User: How does this 67-residue minibinder sit on its target, gamma-L-glutamyl-butirosin B gamma-glutamyl cyclotransferase from Streptomyces?

Starting design: MKKIKVTAKSIEQAVMKAMRYVLYELKDGENARPYARILREALRENKGKVEVIRIKIKGFIFYIKLN

Target: MTGSGLPFFVYGTLLPGRHNHDRFLRGRTSGERPAVLPGALLYEGPGYPYAIEGHGTVHGALVTAAPGSYAELLGILDDLEEYLGPDHPRNLYERVVRRAVPVNGPGSGEPVRAWVYFAAAAVTRSLRTGGTPVPGGNWLTRPPPPAPRTP

In silico complex, binder last:
Amino acid sequence: MTGSGLPFFVYGTLLPGRHNHDRFLRGRTSGERPAVLPGALLYEGPGYPYAIEGHGTVHGALVTAAPGSYAELLGILDDLEEYLGPDHPRNLYERVVRRAVPVNGPGSGEPVRAWVYFAAAAVTRSLRTGGTPVPGGNWLTRPPPPAPRTP
Amino acid sequence: MKKIKVTAKSIEQAVMKAMRYVLYELKDGENARPYARILREALRENKGKVEVIRIKIKGFIFYIKLN
Repeated sequence: MTGSGLPFFVYGTLLPGRHNHDRFLRGRTSGERPAVLPGALLYEGPGYPYAIEGHGTVHGALVTAAPGSYAELLGILDDLEEYLGPDHPRNLYERVVRRAVPVNGPGSGEPVRAWVYFAAAAVTRSLRTGGTPVPGGNWLTRPPPPAPRTP
Repeated sequence: MKKIKVTAKSIEQAVMKAMRYVLYELKDGENARPYARILREALRENKGKVEVIRIKIKGFIFYIKLN
């Protein structure tokens, strides 16, 4: 069993109120609850974030597929995140199972197994050598990056 | 069009550097992912075939050298 029926921990543009949430998740989920992902660090990407393993905490949400929507949602998210299967050399992200912790409501504090899209290996190597961390591991509260220098 | 020179050690580093410019031209709420994907795909297709990869995107002309 490869995690059939698991919720998804999202931490970027799929969060409620962000533009990809309405495009890809609206009408396909039955629950969305704030959560944190321990053992992870958040980095700036090219307009969307990357999570990698590390000593930190990433803030996000656990999203549960609506009844009958799990396979469709999984396929949509794999396509959006450019996940082509385990360890595929063209992966942008790698889909893995991790334990996320809801921060409010019933069962808060109790770890939940969830799908997470971590940066794929090549991206992770680039981030560890020159990436820009997102302070506090929270995409929604990050300060905007500085403007690039004009040539 | 603005001409931007980018030198990078990897496709992802090049995408990151170029997208810093593109992001400042996006409208509020505009999705960045399609632009990053276009850059990545063009770099993958042209890596090793030319020394400088030329990509037009969002009012920029990027001249990208991958080391």

Reply: It uses two helices. The first lays Val15, Met16, Met19 and Leu23 around the target's Pro46, while Arg20, Tyr21 and Tyr24 meet the target's proline-rich tail. The second sets Ala36 against the target's Pro46 and Tyr48, and Arg33 pairs with the target's Glu81. All structures and outcomes here are computed, and no experiment backs them.

User: What about aspartate in place of the binder's Glu12, with leucine in place of Ile57?

Reply: Glu12 hydrogen-bonds to the target's Tyr50 and touches Val123; Ile57 has no lasting target contact. The mutant is predicted to be beneficial and becomes the incumbent, the design that replacements build on. Asp12 keeps only Val123, and Leu57 stays off the interface. Binder Arg44 gains contact with target Arg90, while Arg33 loses a hydrogen bond to target Leu80. Neither replacement can be credited alone.

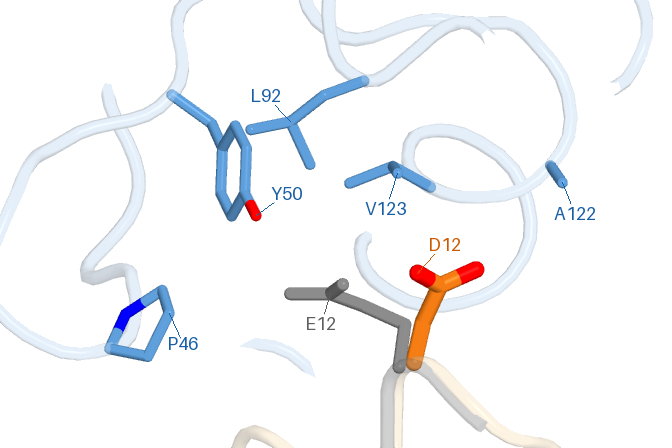
Aspartate (orange) in place of Glu12 (gray), with target residues including Tyr50 and Val123 in blue. Throughout, dashed lines are the polar contacts of just the one model drawn; the text goes by what most predictions agree on, which may be fewer bonds.

User: Histidine in place of Tyr21, and aspartate in place of Glu30?

Reply: Tyr21 rests on the target's Pro148 and Arg149, bonding to the latter's backbone; Glu30 grazes target His19. The pair is predicted to be neutral, so the incumbent stays. His21 keeps only Pro148 and other tail contacts thin out, perhaps offset by Arg33 regaining its bond to target Leu80.

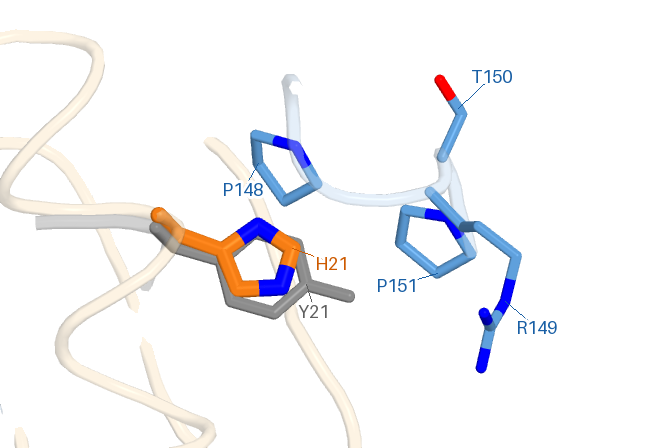
Histidine in place of Tyr21, beside target Pro148 and Arg149.

User: Histidine in place of Ile4, plus asparagine in place of Gly29?

Reply: Ile4, on the first strand, touches target Pro151, and Gly29, in a loop, brushes target His19. The computed effect is neutral. His4 makes no lasting contact, while Asn29 gains a backbone hydrogen bond with His19. The Pro151 contact may be dispensable, or the changes may cancel.

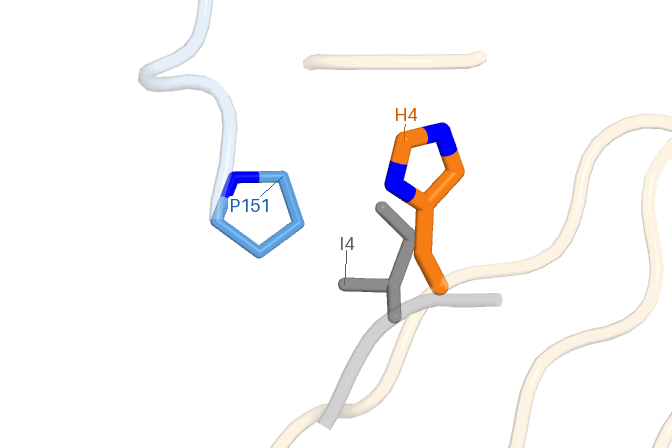
Histidine in place of Ile4, with target Pro151.

User: What does tyrosine do in place of Arg20?

Reply: Arg20 hydrogen-bonds to the backbone of target Pro146 and lies against Pro148. This replacement is predicted to be neutral. Tyrosine makes both contacts too, suggesting that a positive charge is unnecessary here.

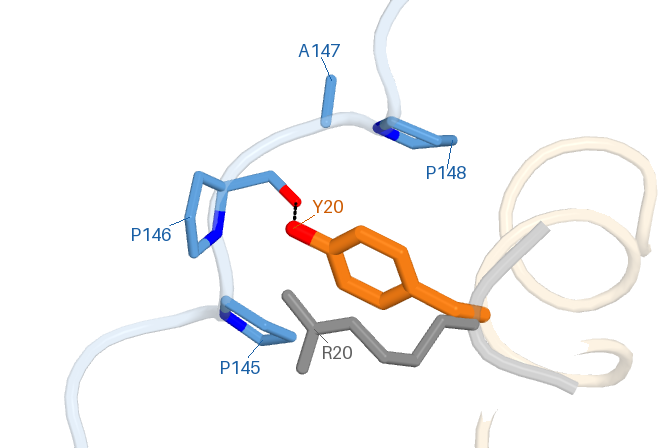
Tyrosine in place of Arg20, along target Pro145 to Pro148.

User: And tryptophan in place of Met16?

Reply: Met16 covers the target's Gly45 and Pro46. The mutant is computed to be unfavorable. Trp16 retains Gly45 but loses Pro46, probably because its broad, rigid ring fits this loop poorly.

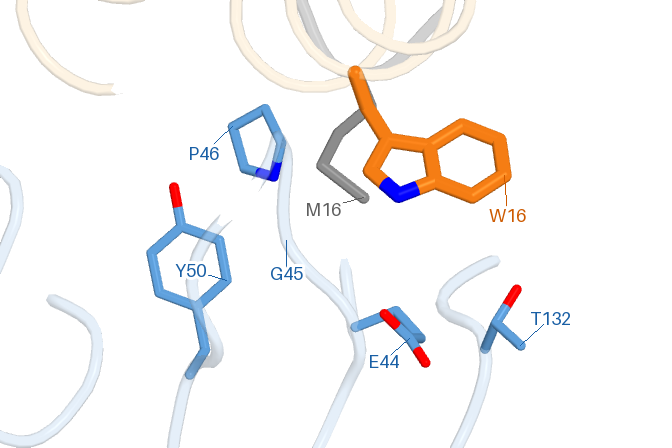
Tryptophan in place of Met16, near target Gly45 and Pro46.

User: Methionine in place of Arg33?

Reply: Besides its salt bridge to target Glu81, Arg33 leans on Tyr48 and Leu80. The prediction is neutral, but the binder sits differently, with Met33 against the target's Gly45, Pro46, Tyr50 and Leu127. Methionine seems to find another hydrophobic site, so this is no evidence that it can do arginine's job.

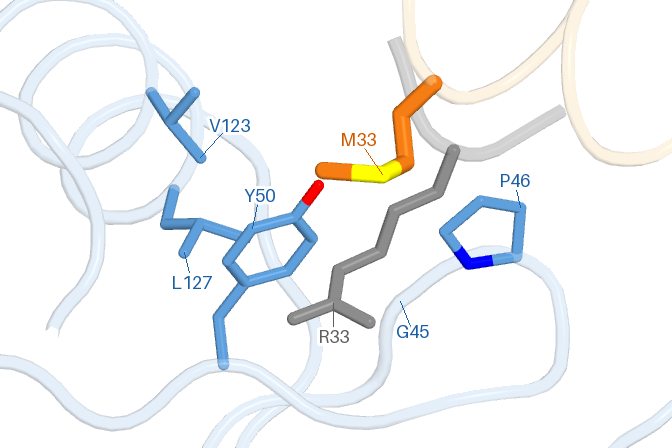
Methionine in place of Arg33, near target Pro46 and Tyr50, with the old binder overlaid on the new pose.

User: Phenylalanine in place of both Arg20 and Ala36?

Reply: Arg20 holds the target's Pro146 and Pro148, and Ala36 nestles against its Pro46 and Tyr48. Together the replacements are predicted to be strongly deleterious. No reliable bound arrangement emerges. Since position 20 accepts tyrosine, crowding at 36 is the likelier cause, though this mutant cannot separate them.

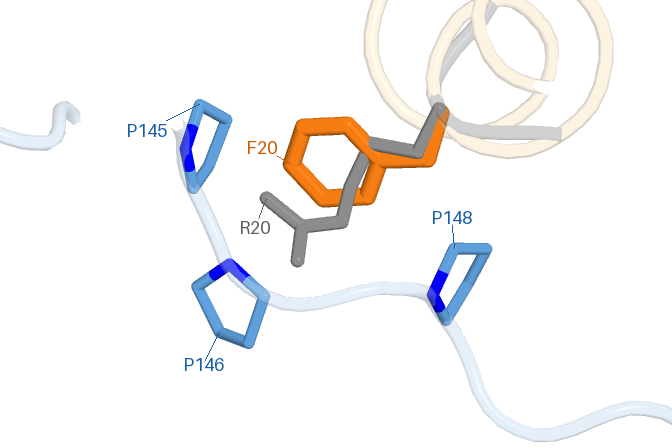
Phenylalanine in place of Arg20, overlaid on the incumbent's pose near target Pro146 and Pro148.

User: Leucine in place of Tyr24, with isoleucine in place of Arg33?

Reply: Tyr24 lies along the target's Pro145 to Pro148, making backbone hydrogen bonds, and Arg33 bridges to target Glu81. This mutant is computed to be highly unfavorable. Its placement is too uncertain to read contacts. Neither new side chain can make those polar interactions, so either could be responsible.

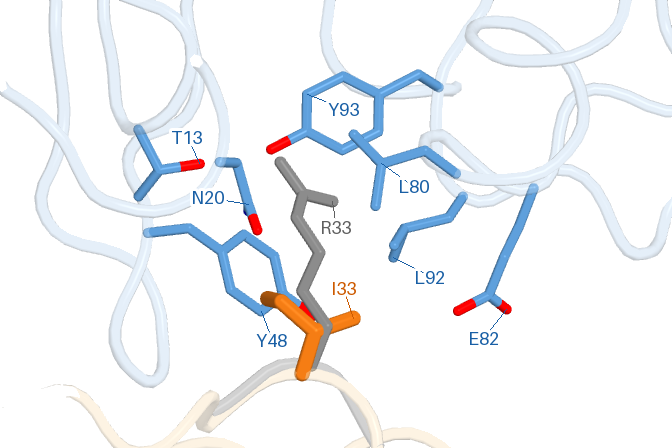
Isoleucine in place of Arg33, overlaid on the incumbent's pose near target Tyr48 and Leu80.

User: What about methionine in place of Ala36, by itself?

Reply: Alanine's methyl group meets the target's Pro46 and Tyr48. A strongly deleterious effect is predicted, with no dependable pose. Even a flexible side chain appears too large where the second helix approaches this target loop.

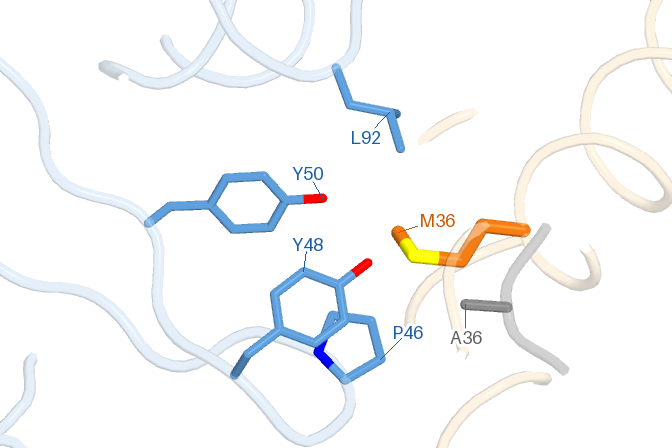
Methionine in place of Ala36, with target Pro46, Tyr48, Tyr50 and Leu92.

User: Tryptophan in place of Asp12, and threonine in place of Asn31?

Reply: In the incumbent, Asp12 touches target Val123 and Asn31 touches target His19. The mutant is predicted to be neutral. Thr31 keeps His19, and Trp12 spreads over the target's Val123, Ser126 and Leu127. The contacts do not explain why that extra coverage brings no gain.

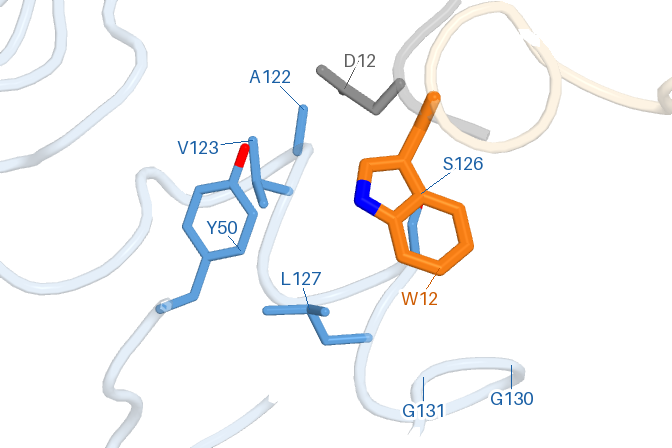
Tryptophan in place of Asp12, by target Val123, Ser126 and Leu127.

User: Histidine in place of Tyr21, now with glycine in place of Arg33?

Reply: Tyr21 engages the target's Pro148 and Arg149, and Arg33 its Tyr48, Leu80 and Glu81. The combination is computed to be highly unfavorable, and the binder cannot be placed with confidence. His21 also appears in a neutral mutant, so suspicion falls on glycine, which removes the side chain and may loosen the helix.

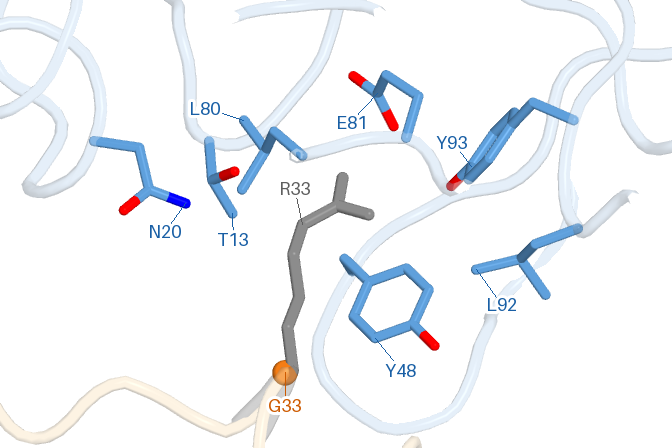
Glycine in place of Arg33, overlaid on the incumbent's pose near target Tyr48, Leu80 and Glu81.

User: Alanine in place of Gly29, plus tryptophan in place of Glu30?

Reply: Both loop residues only skim target His19. The pair is predicted to be deleterious. Trp30 settles against His19, Ala29 grazes target Gly47, and binder Ser10 bonds to target Ser126. However, binder Leu23 leaves the target's Pro46 and Gly47, and Tyr24 loses its bond to target Pro145. The altered loop may unseat that end of the first helix.

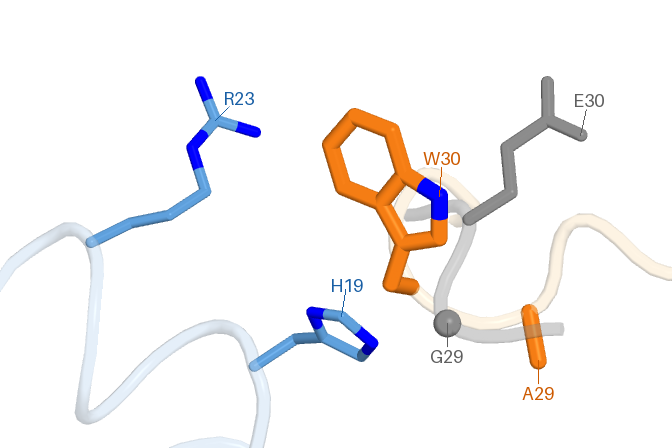
Alanine in place of Gly29 and tryptophan in place of Glu30, with target His19 and Arg23.

User: How does isoleucine fare in place of Met16?

Reply: Met16 lies over the target's Gly45 and Pro46. This replacement is computed to be favorable and joins the incumbent. Ile16 keeps both contacts, and binder Ser10 gains a hydrogen bond to target Ser126, although Leu23 and Ala32 each lose a contact with the target loop. A compact, branched side chain may fit more neatly than flexible methionine or bulky tryptophan.

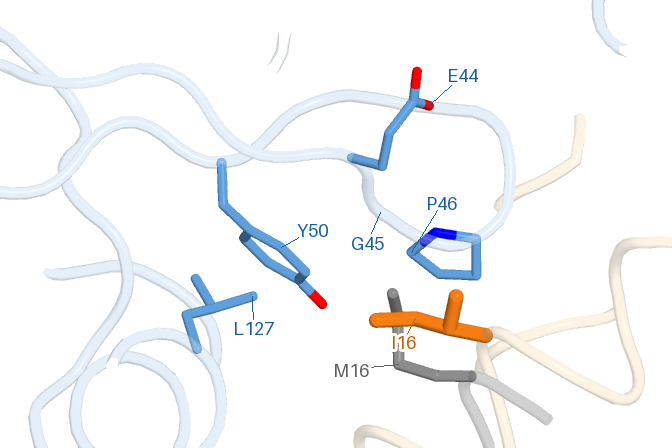
Isoleucine in place of Met16, near target Gly45 and Pro46.

User: Tyrosine in place of Ala36?

Reply: Ala36 still sits against the target's Pro46 and Tyr48. Tyrosine is predicted to be severely deleterious. No trustworthy pose results, and as with methionine, lack of room is the likely reason.

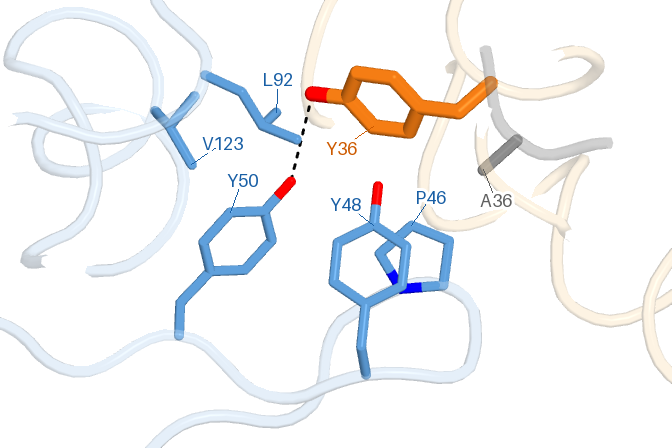
Tyrosine in place of Ala36, with target Pro46, Tyr48 and Tyr50.

User: Glutamate in place of Arg33?

Reply: Arg33 lies across the target's Tyr48 and Leu80 and pairs with Glu81. Reversing its charge is computed to be highly unfavorable, leaving the binder's position unresolved. In the incumbent's pose, glutamate would forfeit the salt bridge and probably be repelled by the target's Glu81 and Glu82.

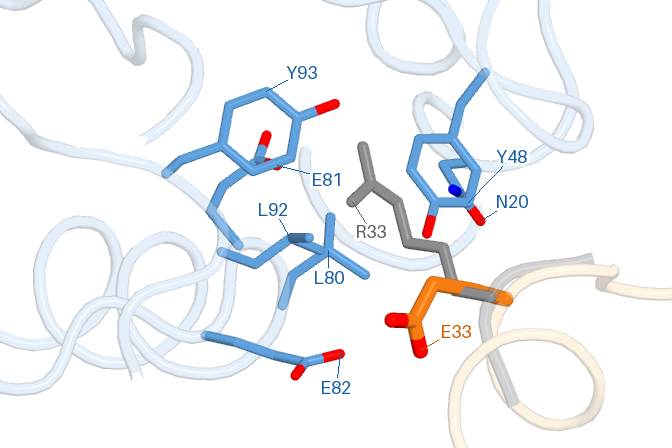
Glutamate in place of Arg33, overlaid on the incumbent's pose near target Glu81 and Glu82.

User: And glutamate in place of Gly29?

Reply: Gly29 makes only glancing contact with target His19. The mutant is predicted to be beneficial and becomes the incumbent. Glu29 itself hardly reaches His19, but the binder's Glu30, Ala32 and Tyr21 gain packing on the target's His19, Gly47 and Arg149, respectively. Binder Leu23 loses Gly47, and Tyr24 loses a hydrogen bond to target Ala147. The benefit looks indirect, perhaps from a change in the loop's shape.

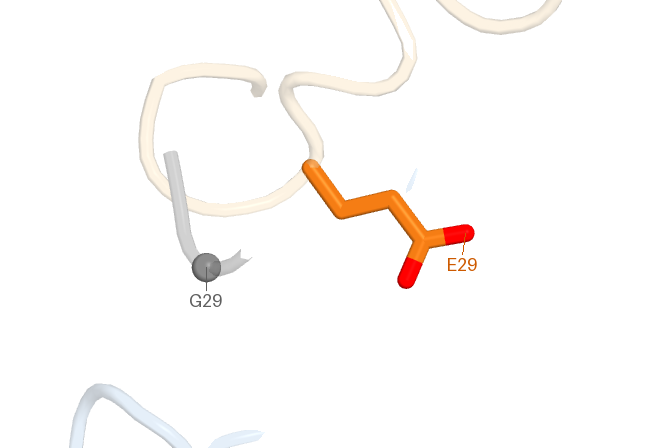
Glutamate in place of Gly29, with the old binder overlaid on the new pose.

User: Isoleucine in place of Val15, with asparagine in place of Arg37?

Reply: Val15 touches target Pro46, while Arg37 scarcely meets target Glu82. The computed outcome is unfavorable. Ile15 keeps Pro46 and Asn37 hydrogen-bonds to Glu82, but binder Arg40 loses its salt bridge to Glu82 and Gln13 loses a bond to target Ser126. Those losses may outweigh the gain, and either replacement could cause them.

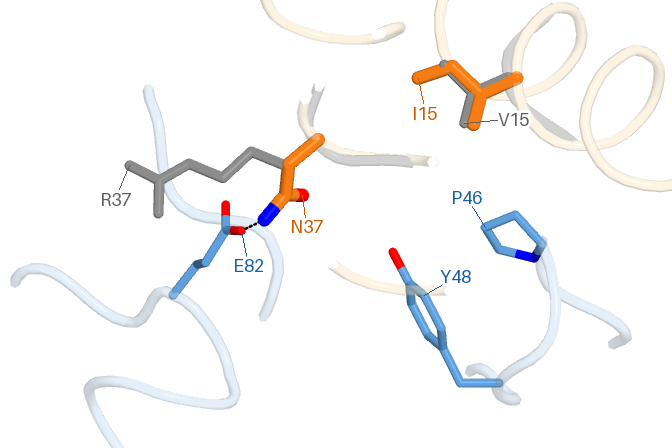
Isoleucine in place of Val15 and asparagine in place of Arg37, with target Pro46, Tyr48 and Glu82.

User: Arginine in place of Tyr24?

Reply: Tyr24 now rests on the target's Ala147 and Pro148. Arginine is predicted to be deleterious. It keeps both contacts, and binder Leu23 regains target Gly47, but Arg20 loses its bond to target Pro146. A flat aromatic ring plausibly supports this proline-rich stretch better than a flexible, charged chain.

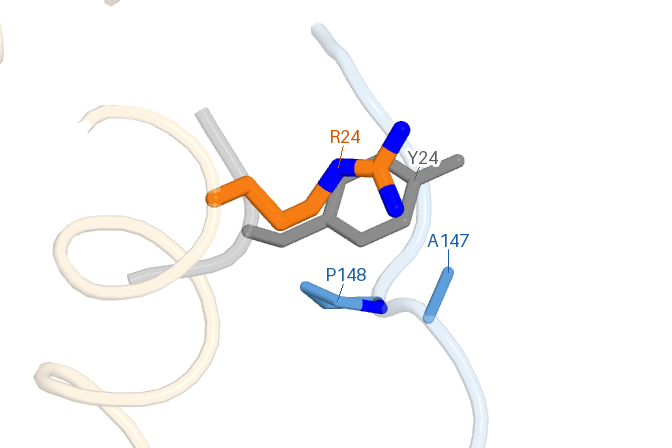
Arginine in place of Tyr24, beside target Ala147 and Pro148.

User: Aspartate in place of Glu30, and leucine in place of Ala36?

Reply: Glu30 leans on the target's His19, and Ala36 on its Pro46 and Tyr48. This mutant is computed to be highly unfavorable and has no reliable pose. Leucine is the likelier cause, given the other large residues at 36 and the presence of Asp30 in a neutral mutant.

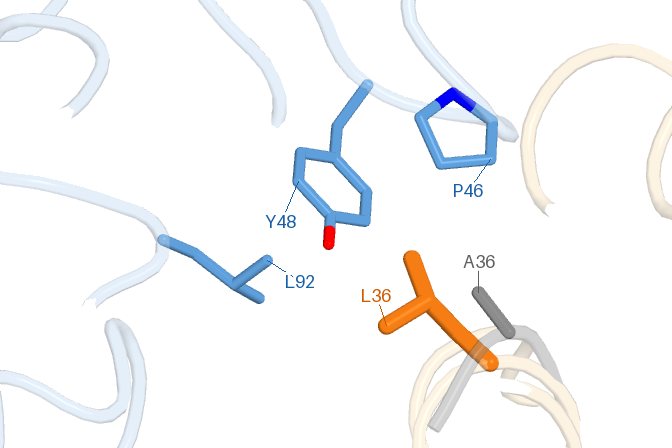
Leucine in place of Ala36, with target Pro46, Tyr48 and Leu92.

User: Which design comes out best overall?

Reply: The one carrying Asp12, Ile16, Glu29 and Leu57. It is predicted to be far more favorable than the start, with a confidently modelled interface.

Final design: MKKIKVTAKSIDQAVIKAMRYVLYELKDEENARPYARILREALRENKGKVEVIRIKLKGFIFYIKLN

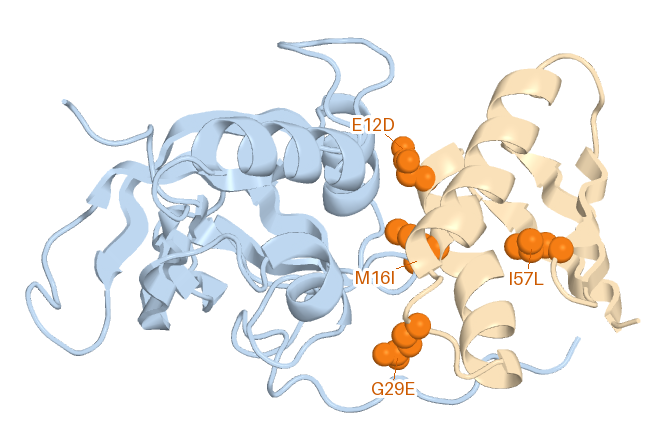
The final complex, with the target pale blue, the binder pale orange and side chains that differ from the start as orange spheres.

User: What does this target want from a binder?

Reply: The predictions favor a close hydrophobic fit around the target's loop from Gly45 to Tyr48, supplied by the binder's Val15, Ile16, Met19, Ala32 and Ala36. Position 16 does best with isoleucine among the residues tried, and 36 appears to need a very small side chain.

Beside that core, they favor arginine at binder positions 33 and 40, facing the target's Glu81 and Glu82, though 40 is never varied. Along the target's tail, binder position 24 prefers tyrosine to arginine, 20 accepts either, and Tyr21 adds packing and a backbone hydrogen bond. Glutamate suits loop position 29, while the binder's Ser10 and Gln13 offer hydrogen bonds to target Ser126.

The predictions argue most strongly against bulk at 36 and negative charge at 33, and also against tryptophan at 16. Extra contacts at the rim do not necessarily improve predicted binding, so each replacement is best judged by what happens across the whole interface.